The target is the ferric enterobactin transport ATP-binding protein FepC from Paenibacillus sp. UNCCL117: MALAQQTDILLLDEPTTYLDISYQIEILDLLTDLNRRRGTTIVMVLHDINLSARYADYIFALRKGKLIAQGSPDQVITSELIDTVFGLDCQVIKDPVSHSPFIIPKGRHYVNA

The starting antibody Fv, with each chain numbered sequentially: VH: QVQLQQPGAELVKPGASVKMSCKASGYISPLEAFTWVKQRPGQGLEWIGDILYGTGKTNYNEKFKSKATLTVDTSSSTAYMQLRSLTSEDSAVYYCARRDVLGRLGGSDYDYWGQGTSVTVSS VL: DIVLTQSPVSLAVSLGQRATISCRASESLSGSFSSRLYWYQQKPGQAPKLLIYRASNLQSGIPARFSGSGSRTDFTLTIHPVEADDVATYYCQQQRSLPFTFGGGTKLEIK

Computed backbone of the complex, before any changes:
């Protein structure tokens, strides 16, 4: 007897790009509900690091088609990795809402406190 | 099979409002959106906006933001568009369509359109 | 707003020949893996009908003589061989950036 139950897999190409922030949150929350309620595996491309850290269970970080890092948000979203991969000087804090990593980019207009 | 039903025609007076329905049959995922499109006689298609079925969250074309109001009633699987302060420039066919809002790879998109509601604004 | 420019505005093609319709976007429509460019057919008195989704994917139930190609800003709808049933107006639409704009349309006739 074969119990081959296909788990639904949903592949999404930038599902939140060019939407306002409230709409982006609504979509990501609905996708989270779909995962929790039905067990659907969701693989998506997101360019927002902070949304990725907040909503992903597992992250693949790519640069020029090469896998640079992978793991949980805590493992991937570090100031060292972000500087190495993106050339972005940043501070990483704990998001007070989600408790996931949160990137605060440092621009040329900020000075060290 | 027909997925979206719209009323065929509405005759209205200038300055009035009209609210038209788009009733879907069958199950609608919360991640689906109802899209509204305007077409004036002999002219092309204009995107008015969409509404996310599961939450009622809307996106409007700025051109129509003061003209149109989009709502959904999930208990009846019906989307609505209200047009206000009608003028002769609002005389057009208005289509609703059901689309998946996701950038999905690997599958076909839905392509379900209503047959349109013809709105005529005259004195 | 992303402007979509279709060319030609109209064309007449003999039965059995190739029709080629162009859609040019004012900005790139490419995501990471796909372009959000859609082609519709509209016959008089009817709702639009989706032919091609995400630039090159043939919608279920559409004959294989319809095809889409292109990327970034330049896209093409090809009909080969053209049949009498193909008399219609064809529209491209982008769904990359709000508002989701349409091209001006291309009217296909049989000569």
């Amino acid at each position: 007897m074969a119990l081959a139950q296909q788990t639904d897999i949903l592949l999404l190409d930038e599902p939140t790009t060019y939407l306002d922030i409230s709409y982006q949150i609504e979509i990501l929350d609905l996708l989270t509900d779909l995962n929790r309620r039905r067990g659907t595996t969701i693989v998506m491309v997101l360019h927002d690091i902070n949304l990725s850290a907040r909503y992903a269970d597992y992250i693949f970080a790519l640069r020029k088609g090469k896998l640079i890092a992978q793991g949980s948000p805590d493992q991937v979203i570090t100031s060292e990795l972000i500087d190495t991969v993106f050339g972005l000087d940043c501070q990483v804090i704990k998001d007070p809402v989600s408790h996931s990593p949160f990137i605060i980019p440092k621009g040329r207009h900020y000075v060290n406190a | 099979q027909v997925q979206l039903q719209q009323p065929g025609a509405e005759l209205v007076k200038p300055g009035a409002s009209v609210k038209m329905s788009c009733k879907a049959s069958g199950y609608i995922s919360p991640l689906e959106a109802f899209t509204w499109v305007k077409q004036r006689p002999g002219q092309g298609l204009e995107w008015i906006g969409d509404i996310l079925y599961g939450t009622g969250k809307t996106n409007y074309n700025e051109k129509f933001k003061s003209k149109a109001t989009l709502t959904v009633d999930t208990s009846s699987s019906t989307a609505y568009m209200q047009l206000r302060s009608l003028t002769s420039e609002d005389s057009a066919v208005y289509y609703c369509a059901r689309r998946d809002v996701l950038g999905r790879l690997g599958g076909s998109d839905y392509d379900y359109w209503g047959q349109g509601t013809s709105v005529t604004v005259s004195s | 707003d992303i402007v979509l420019t279709q060319s030609p505005v109209s064309l007449a093609v003999s039965l059995g020949q190739r029709a080629t319709i162009s859609c040019r976007a004012s900005e790139s429509l490419s995501g990471s893996f796909s372009s959000r460019l859609y082609w519709y057919q509209q016959k008089p008195g009817q709702a639009p009908k989706l032919l091609i989704y995400r630039a090159s994917n043939l919608q279920s139930g559409i004959p294989a003589r319809f095809s889409g190609s292109g990327s970034r800003t330049d896209f093409t709808l090809t009909i080969h061989p053209v049949e009498a049933d193909d008399v219609a107006t064809y529209y491209c639409q982008q769904q990359r950036s709000l508002p989701f704009t349409f091209g001006g349309g291309t009217k296909l006739e049989i000569k």

All structures and binding effects here are predictions from evaluating computer-built interfaces, not measurements.

## Candidate 1

How does light Ser34Tyr compare with the parent sequence in affinity?

It is predicted to fall short. In CDR-L1, Ser34 hydrogen-bonds to target Asp13 through both backbone and side chain, whereas the mutant cannot be placed reliably. A bulky ring probably cannot reproduce serine's short-range bond.

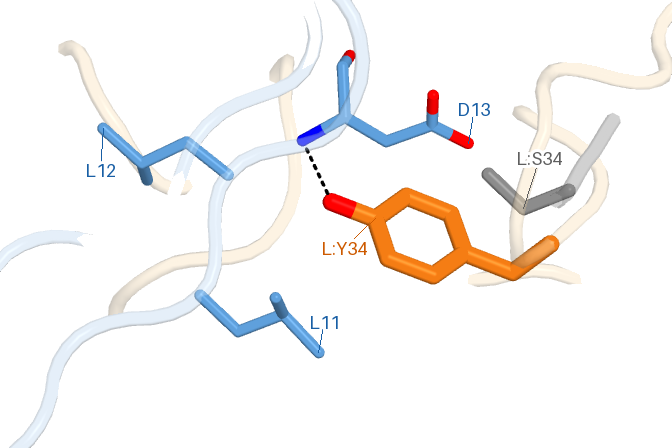
Light Ser34Tyr near target Leu11, Leu12 and Asp13, with the old side chain gray, the new one orange and target residues blue. These views use one predicted model apiece and draw its polar contacts as dashes; a bond that most other predictions lack is treated as absent in the text.

## Candidate 2

Does heavy Thr55Phe with light Arg96Ser bind more tightly than the parent sequence?

No; predicted binding is far weaker. Thr55 in CDR-H2 rests against target Glu26 and Leu30, while Arg96 in CDR-L3 forms a salt bridge with target Glu14 and contacts Tyr18. The mutant has no dependable binding geometry, and either mutation could be responsible.

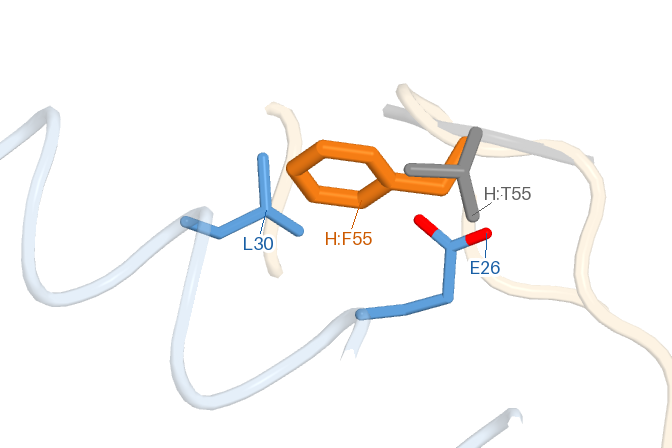
Heavy Thr55Phe laid onto the parent pose, with target Glu26 and Leu30.

## Candidate 3

True or false: light Ser32Arg would favor binding.

False; it is predicted to disfavor binding strongly. Ser32 in CDR-L1 bonds to target Asp13 and Glu14 through its backbone, adds hydrogen bonds to Glu14 and His47, and touches Val45. The mutant's placement is uncertain. Despite the nearby acids, arginine is probably too large.

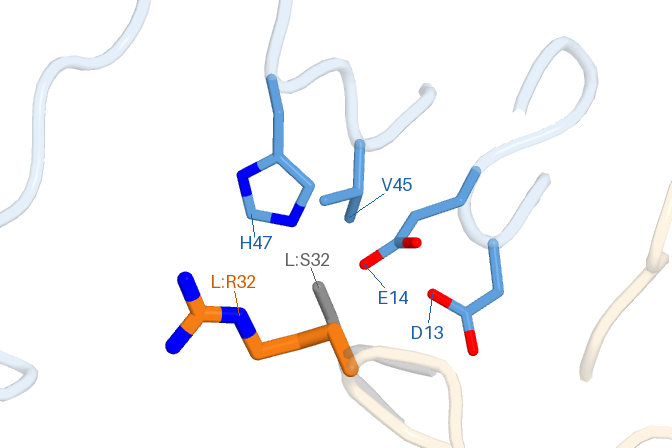
Light Ser32Arg with target Asp13, Glu14, Val45 and His47.

## Candidate 4

Is heavy Asn59Val expected to enhance or reduce affinity?

It is expected to reduce it. Asn59 in CDR-H2 lies against target Tyr23, and no convincing complex emerges with valine. A short side chain branching close to the backbone may fit poorly beside that ring.

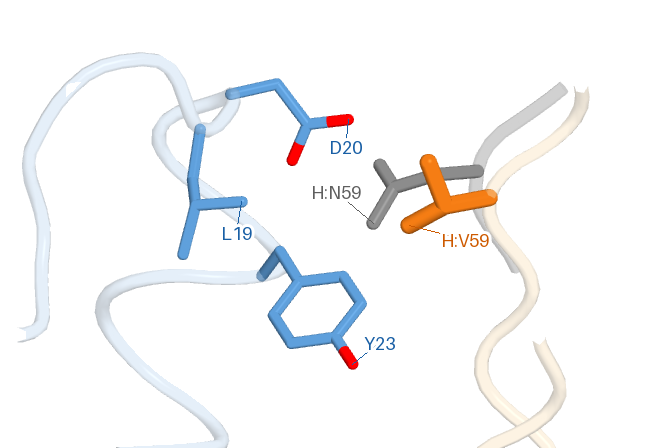
Heavy Asn59Val with target Leu19, Asp20 and Tyr23.

## Candidate 5

How does light Leu98Pro compare with the parent sequence?

It is predicted to outperform it, and is carried forward. Both residues only graze target Tyr18 and Leu19, so the contacts do not explain the gain. Proline may help by restricting the shape of CDR-L3.

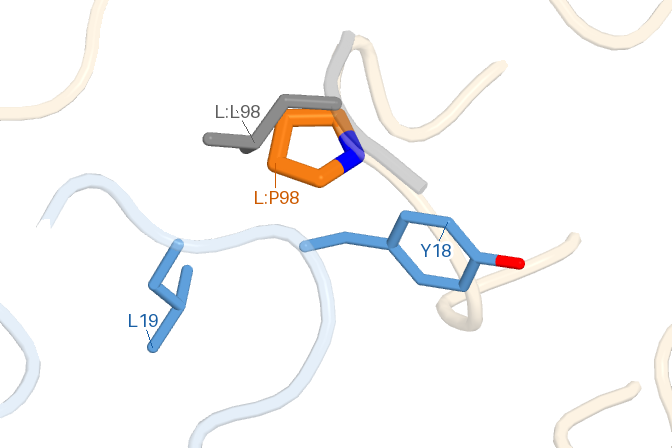
Light Leu98Pro with target Tyr18 and Leu19.

## Candidate 6

Does heavy Arg104Glu tighten binding?

No; modelled binding is weaker. Arg104 in CDR-H3 lies along target Leu10 and Leu12, while glutamate keeps no consistent contact. Arginine's longer hydrocarbon stem probably suits these leucines better than a shorter acid does.

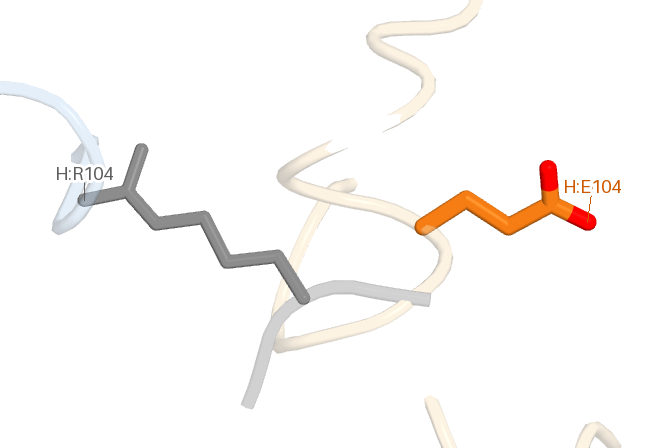
Heavy Arg104Glu, with the parent binder laid onto the new pose.

## Candidate 7

True or false: heavy Thr58Leu with light Gly31Leu would favor binding.

True, by prediction, and both join the parent sequence. Heavy position 58 in CDR-H2 only brushes target Tyr23 either way. In CDR-L1, Leu31 packs against target Asp13 and Glu14, which glycine hardly reaches. Elsewhere, light Ser32 picks up a hydrogen bond to target His47 and light Pro98 settles against target Leu19, while light Arg96 loses its salt bridge to target Glu14. The added packing plausibly helps, but neither mutation is tested alone.

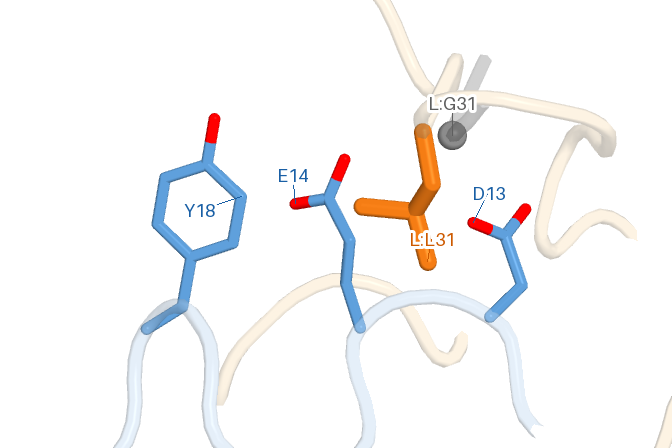
Light Gly31Leu with target Asp13, Glu14 and Tyr18.

## Candidate 8

Is light Ser32Gly with light Ser34Gln expected to enhance or reduce affinity?

The pair is expected to reduce it greatly. These CDR-L1 serines together hydrogen-bond to target Asp13, Glu14 and His47, and the mutant finds no trustworthy fit. Glycine removes a hydroxyl and glutamine puts its polar group farther out; either could disrupt the network.

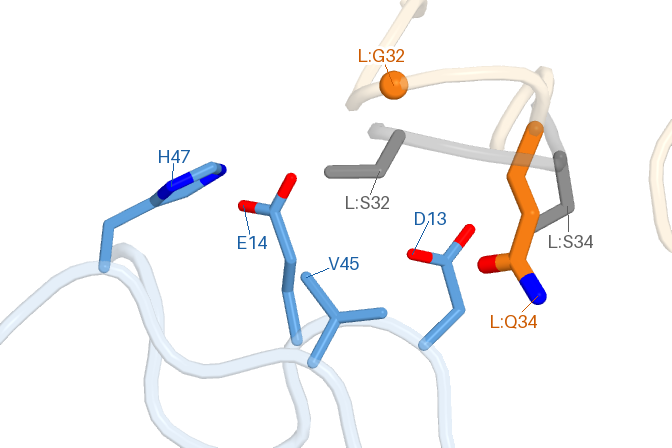
Light Ser32Gly and Ser34Gln laid onto the parent pose, with target Asp13, Glu14, Val45 and His47.

## Candidate 9

How does light Ser32Asp with light Arg36Ile compare with the parent sequence?

It is predicted to fall far short. Ser32 bonds to target Asp13, Glu14 and His47, and Arg36, also in CDR-L1, bonds to the backbone of target Asp13. How the mutant sits is unclear. Aspartate may repel the target's acids, and isoleucine's side chain cannot donate a hydrogen bond, but their effects cannot be separated.

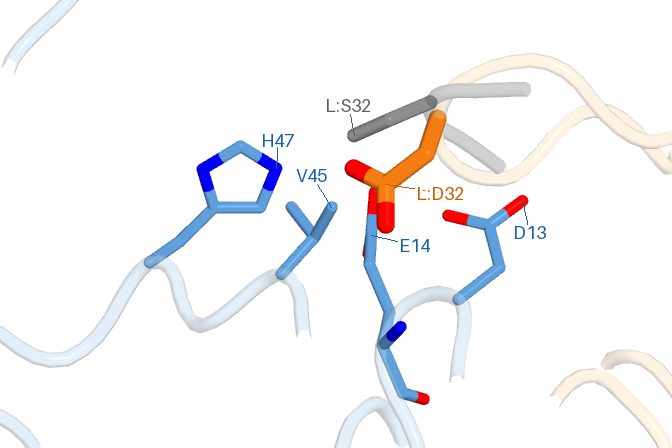
Light Ser32Asp laid onto the parent pose, with target Asp13, Glu14, Val45 and His47.

## Candidate 10

Does the light Leu31Lys mutant bind more tightly than the parent sequence?

No; computed binding is much weaker. Lysine keeps the CDR-L1 packing against target Asp13 and Glu14 and adds a hydrogen bond to the Glu14 backbone. Heavy Lys57 gains a salt bridge to target Asp20, but light Pro98 loses its packing against target Leu19. The new polar contacts may not repay that loss and the cost of stripping water from lysine.

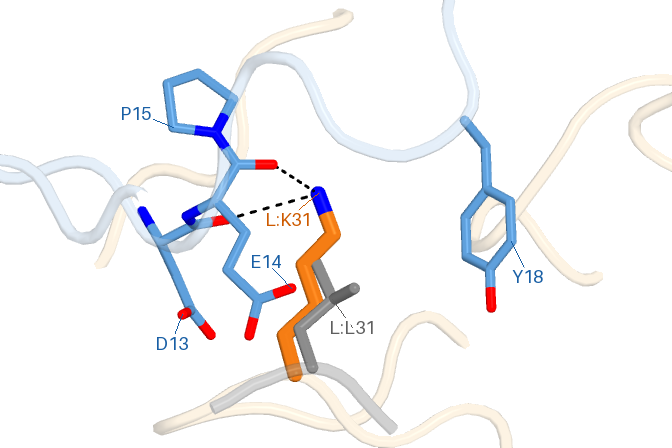
Light Leu31Lys with target Asp13, Glu14, Pro15 and Tyr18.

## Candidate 11

True or false: light Leu31Ser with light Arg96Tyr would favor binding.

False; predicted binding drops sharply. In CDR-L1, serine trades packing against target Asp13 for a hydrogen bond and still touches Glu14. In CDR-L3, tyrosine meets target Tyr18 as arginine does.

CDR-H3 contacts also shift. Heavy Leu105 moves its backbone bond from target Leu11 to Asp13 and gains contact with Leu12 and Pro15, while heavy Leu102 and Arg104 lose target Leu31 and Leu10, respectively. This rearrangement may be costly, though it cannot be assigned to either mutation.

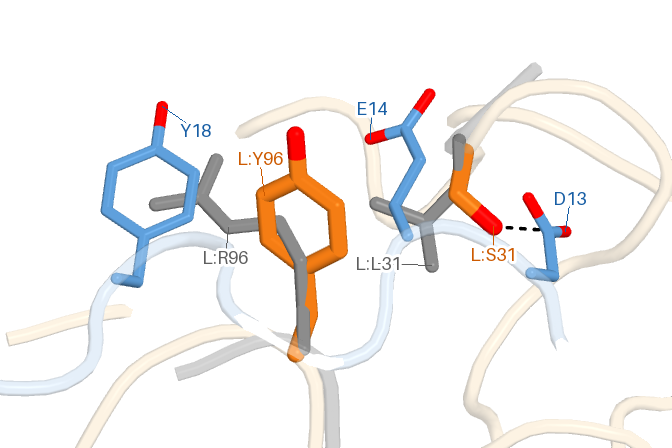
Light Leu31Ser and Arg96Tyr with target Asp13, Glu14 and Tyr18.

## Candidate 12

Is heavy Leu58Ile expected to enhance or reduce affinity?

It is expected to do neither, so leucine stays. Both isomers scarcely reach target Tyr23 from CDR-H2. Heavy Gly103 gains a backbone bond to target Asp13 while heavy Leu105 loses packing against target Leu11, changes that may offset each other.

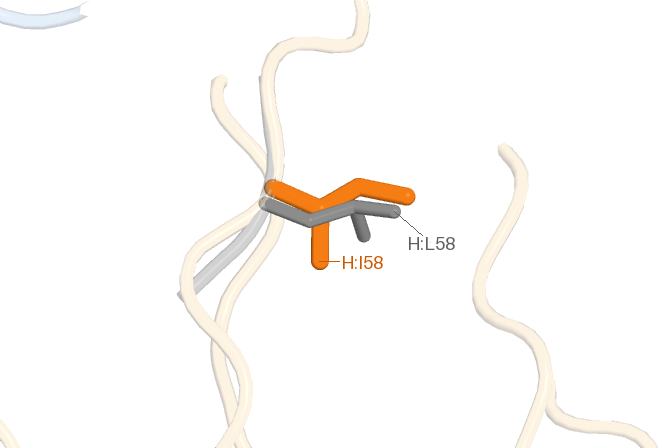
Heavy Leu58Ile, with no target residue near enough to draw.

## Candidate 13

How does heavy Tyr27Ser compare with the parent sequence?

It matches it closely in predicted affinity and is not kept. Tyr27 in CDR-H1 only skims target Arg38, and serine makes no lasting contact, suggesting that the ring contributes little to this interface.

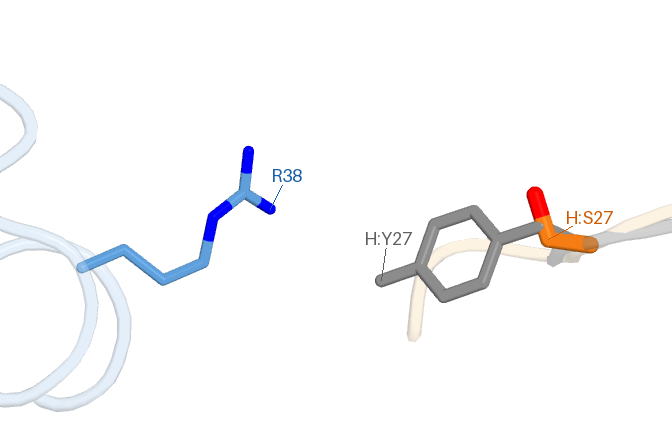
Heavy Tyr27Ser with target Arg38.

## Candidate 14

Does heavy Asn59Met tighten binding?

Yes, predicted binding is tighter, and the mutation enters the parent sequence. Methionine keeps asparagine's contact with target Tyr23 and extends from CDR-H2 to target Leu19. Since valine fares poorly here, reach and flexibility probably matter alongside hydrophobicity.

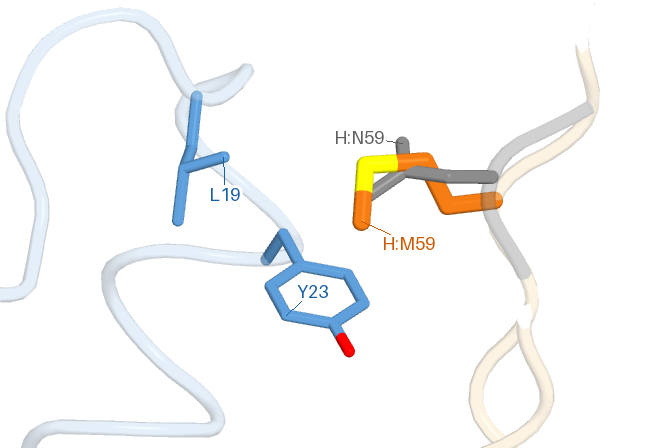
Heavy Asn59Met with target Leu19 and Tyr23.

## Candidate 15

True or false: heavy Arg104Glu would favor binding in the current parent sequence.

False; it is again predicted to disfavor binding. Glutamate retains target Leu12 and bonds to the backbone of target Asp13, but gives up Leu10. Its CDR-H3 neighbor Leu105 loses a backbone bond to target Leu11 and packing against Asp13. Heavy Met59 also loses target Leu19, although heavy Leu52 gains target Glu26. Arginine seems better able to seat the loop along the target strand.

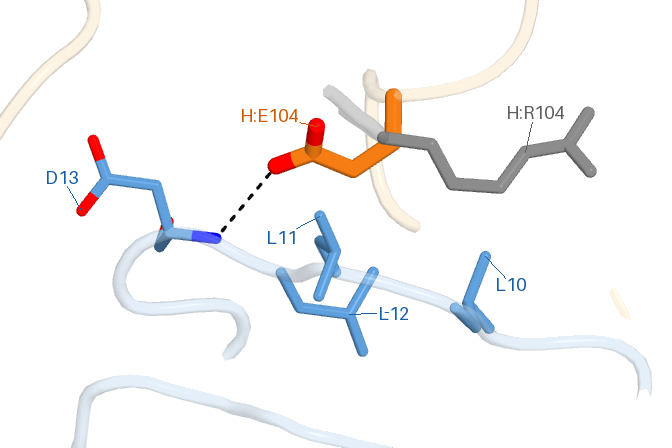
Heavy Arg104Glu with target Leu10, Leu11, Leu12 and Asp13.

## Candidate 16

Is heavy Met59Arg expected to enhance or reduce affinity?

It is expected to reduce it severely. Met59 in CDR-H2 contacts target Leu19 and Tyr23, while the mutant yields no reliable arrangement. Arginine has the length, but its bulky, charged tip probably suits this largely nonpolar patch poorly.

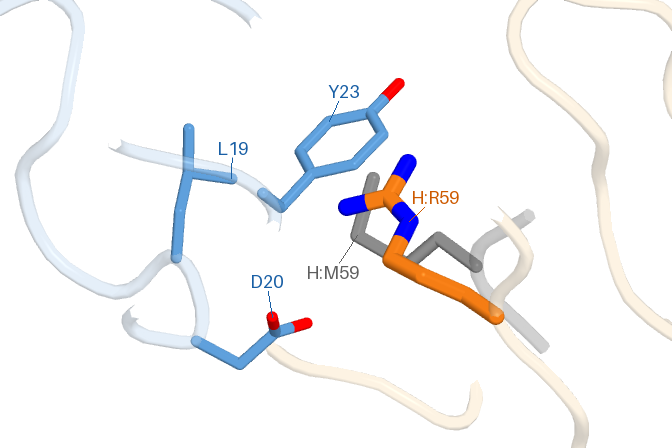
Heavy Met59Arg with target Leu19, Asp20 and Tyr23.

## What the predictions favor

The best design carries heavy Thr58Leu and Asn59Met with light Gly31Leu and Leu98Pro: VH: QVQLQQPGAELVKPGASVKMSCKASGYISPLEAFTWVKQRPGQGLEWIGDILYGTGKLMYNEKFKSKATLTVDTSSSTAYMQLRSLTSEDSAVYYCARRDVLGRLGGSDYDYWGQGTSVTVSS VL: DIVLTQSPVSLAVSLGQRATISCRASESLSLSFSSRLYWYQQKPGQAPKLLIYRASNLQSGIPARFSGSGSRTDFTLTIHPVEADDVATYYCQQQRSPPFTFGGGTKLEIK

Its predicted binding is far better than that of the starting antibody, with moderate confidence in the modelled interface.

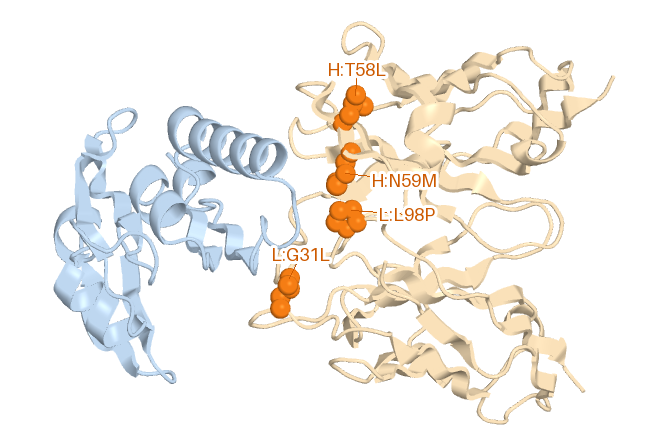
The final complex, with the target pale blue, the binder pale orange and the mutated side chains as orange spheres.

Around target Asp13 and Glu14, the predictions favor close hydrogen bonding from small serines at light 32 and 34, supported by the light Phe33 backbone and light Arg36, with leucine packing at light 31. Along target Leu10 to Leu12, they favor the long side chain of heavy Arg104, flanked by heavy Leu102 and the backbone bond from heavy Leu105 to target Leu11. At target Leu19 and Tyr23, they favor flexible, nonpolar methionine at heavy 59, with proline nearby at light 98. Heavy 27 and 58 tolerate the single mutations tried.

The predictions argue against bulk at light 32 or 34, glutamate at heavy 104, and valine or arginine at heavy 59. They also discourage adding positive charge at light 31 or 32 simply because the neighboring target residues are acidic.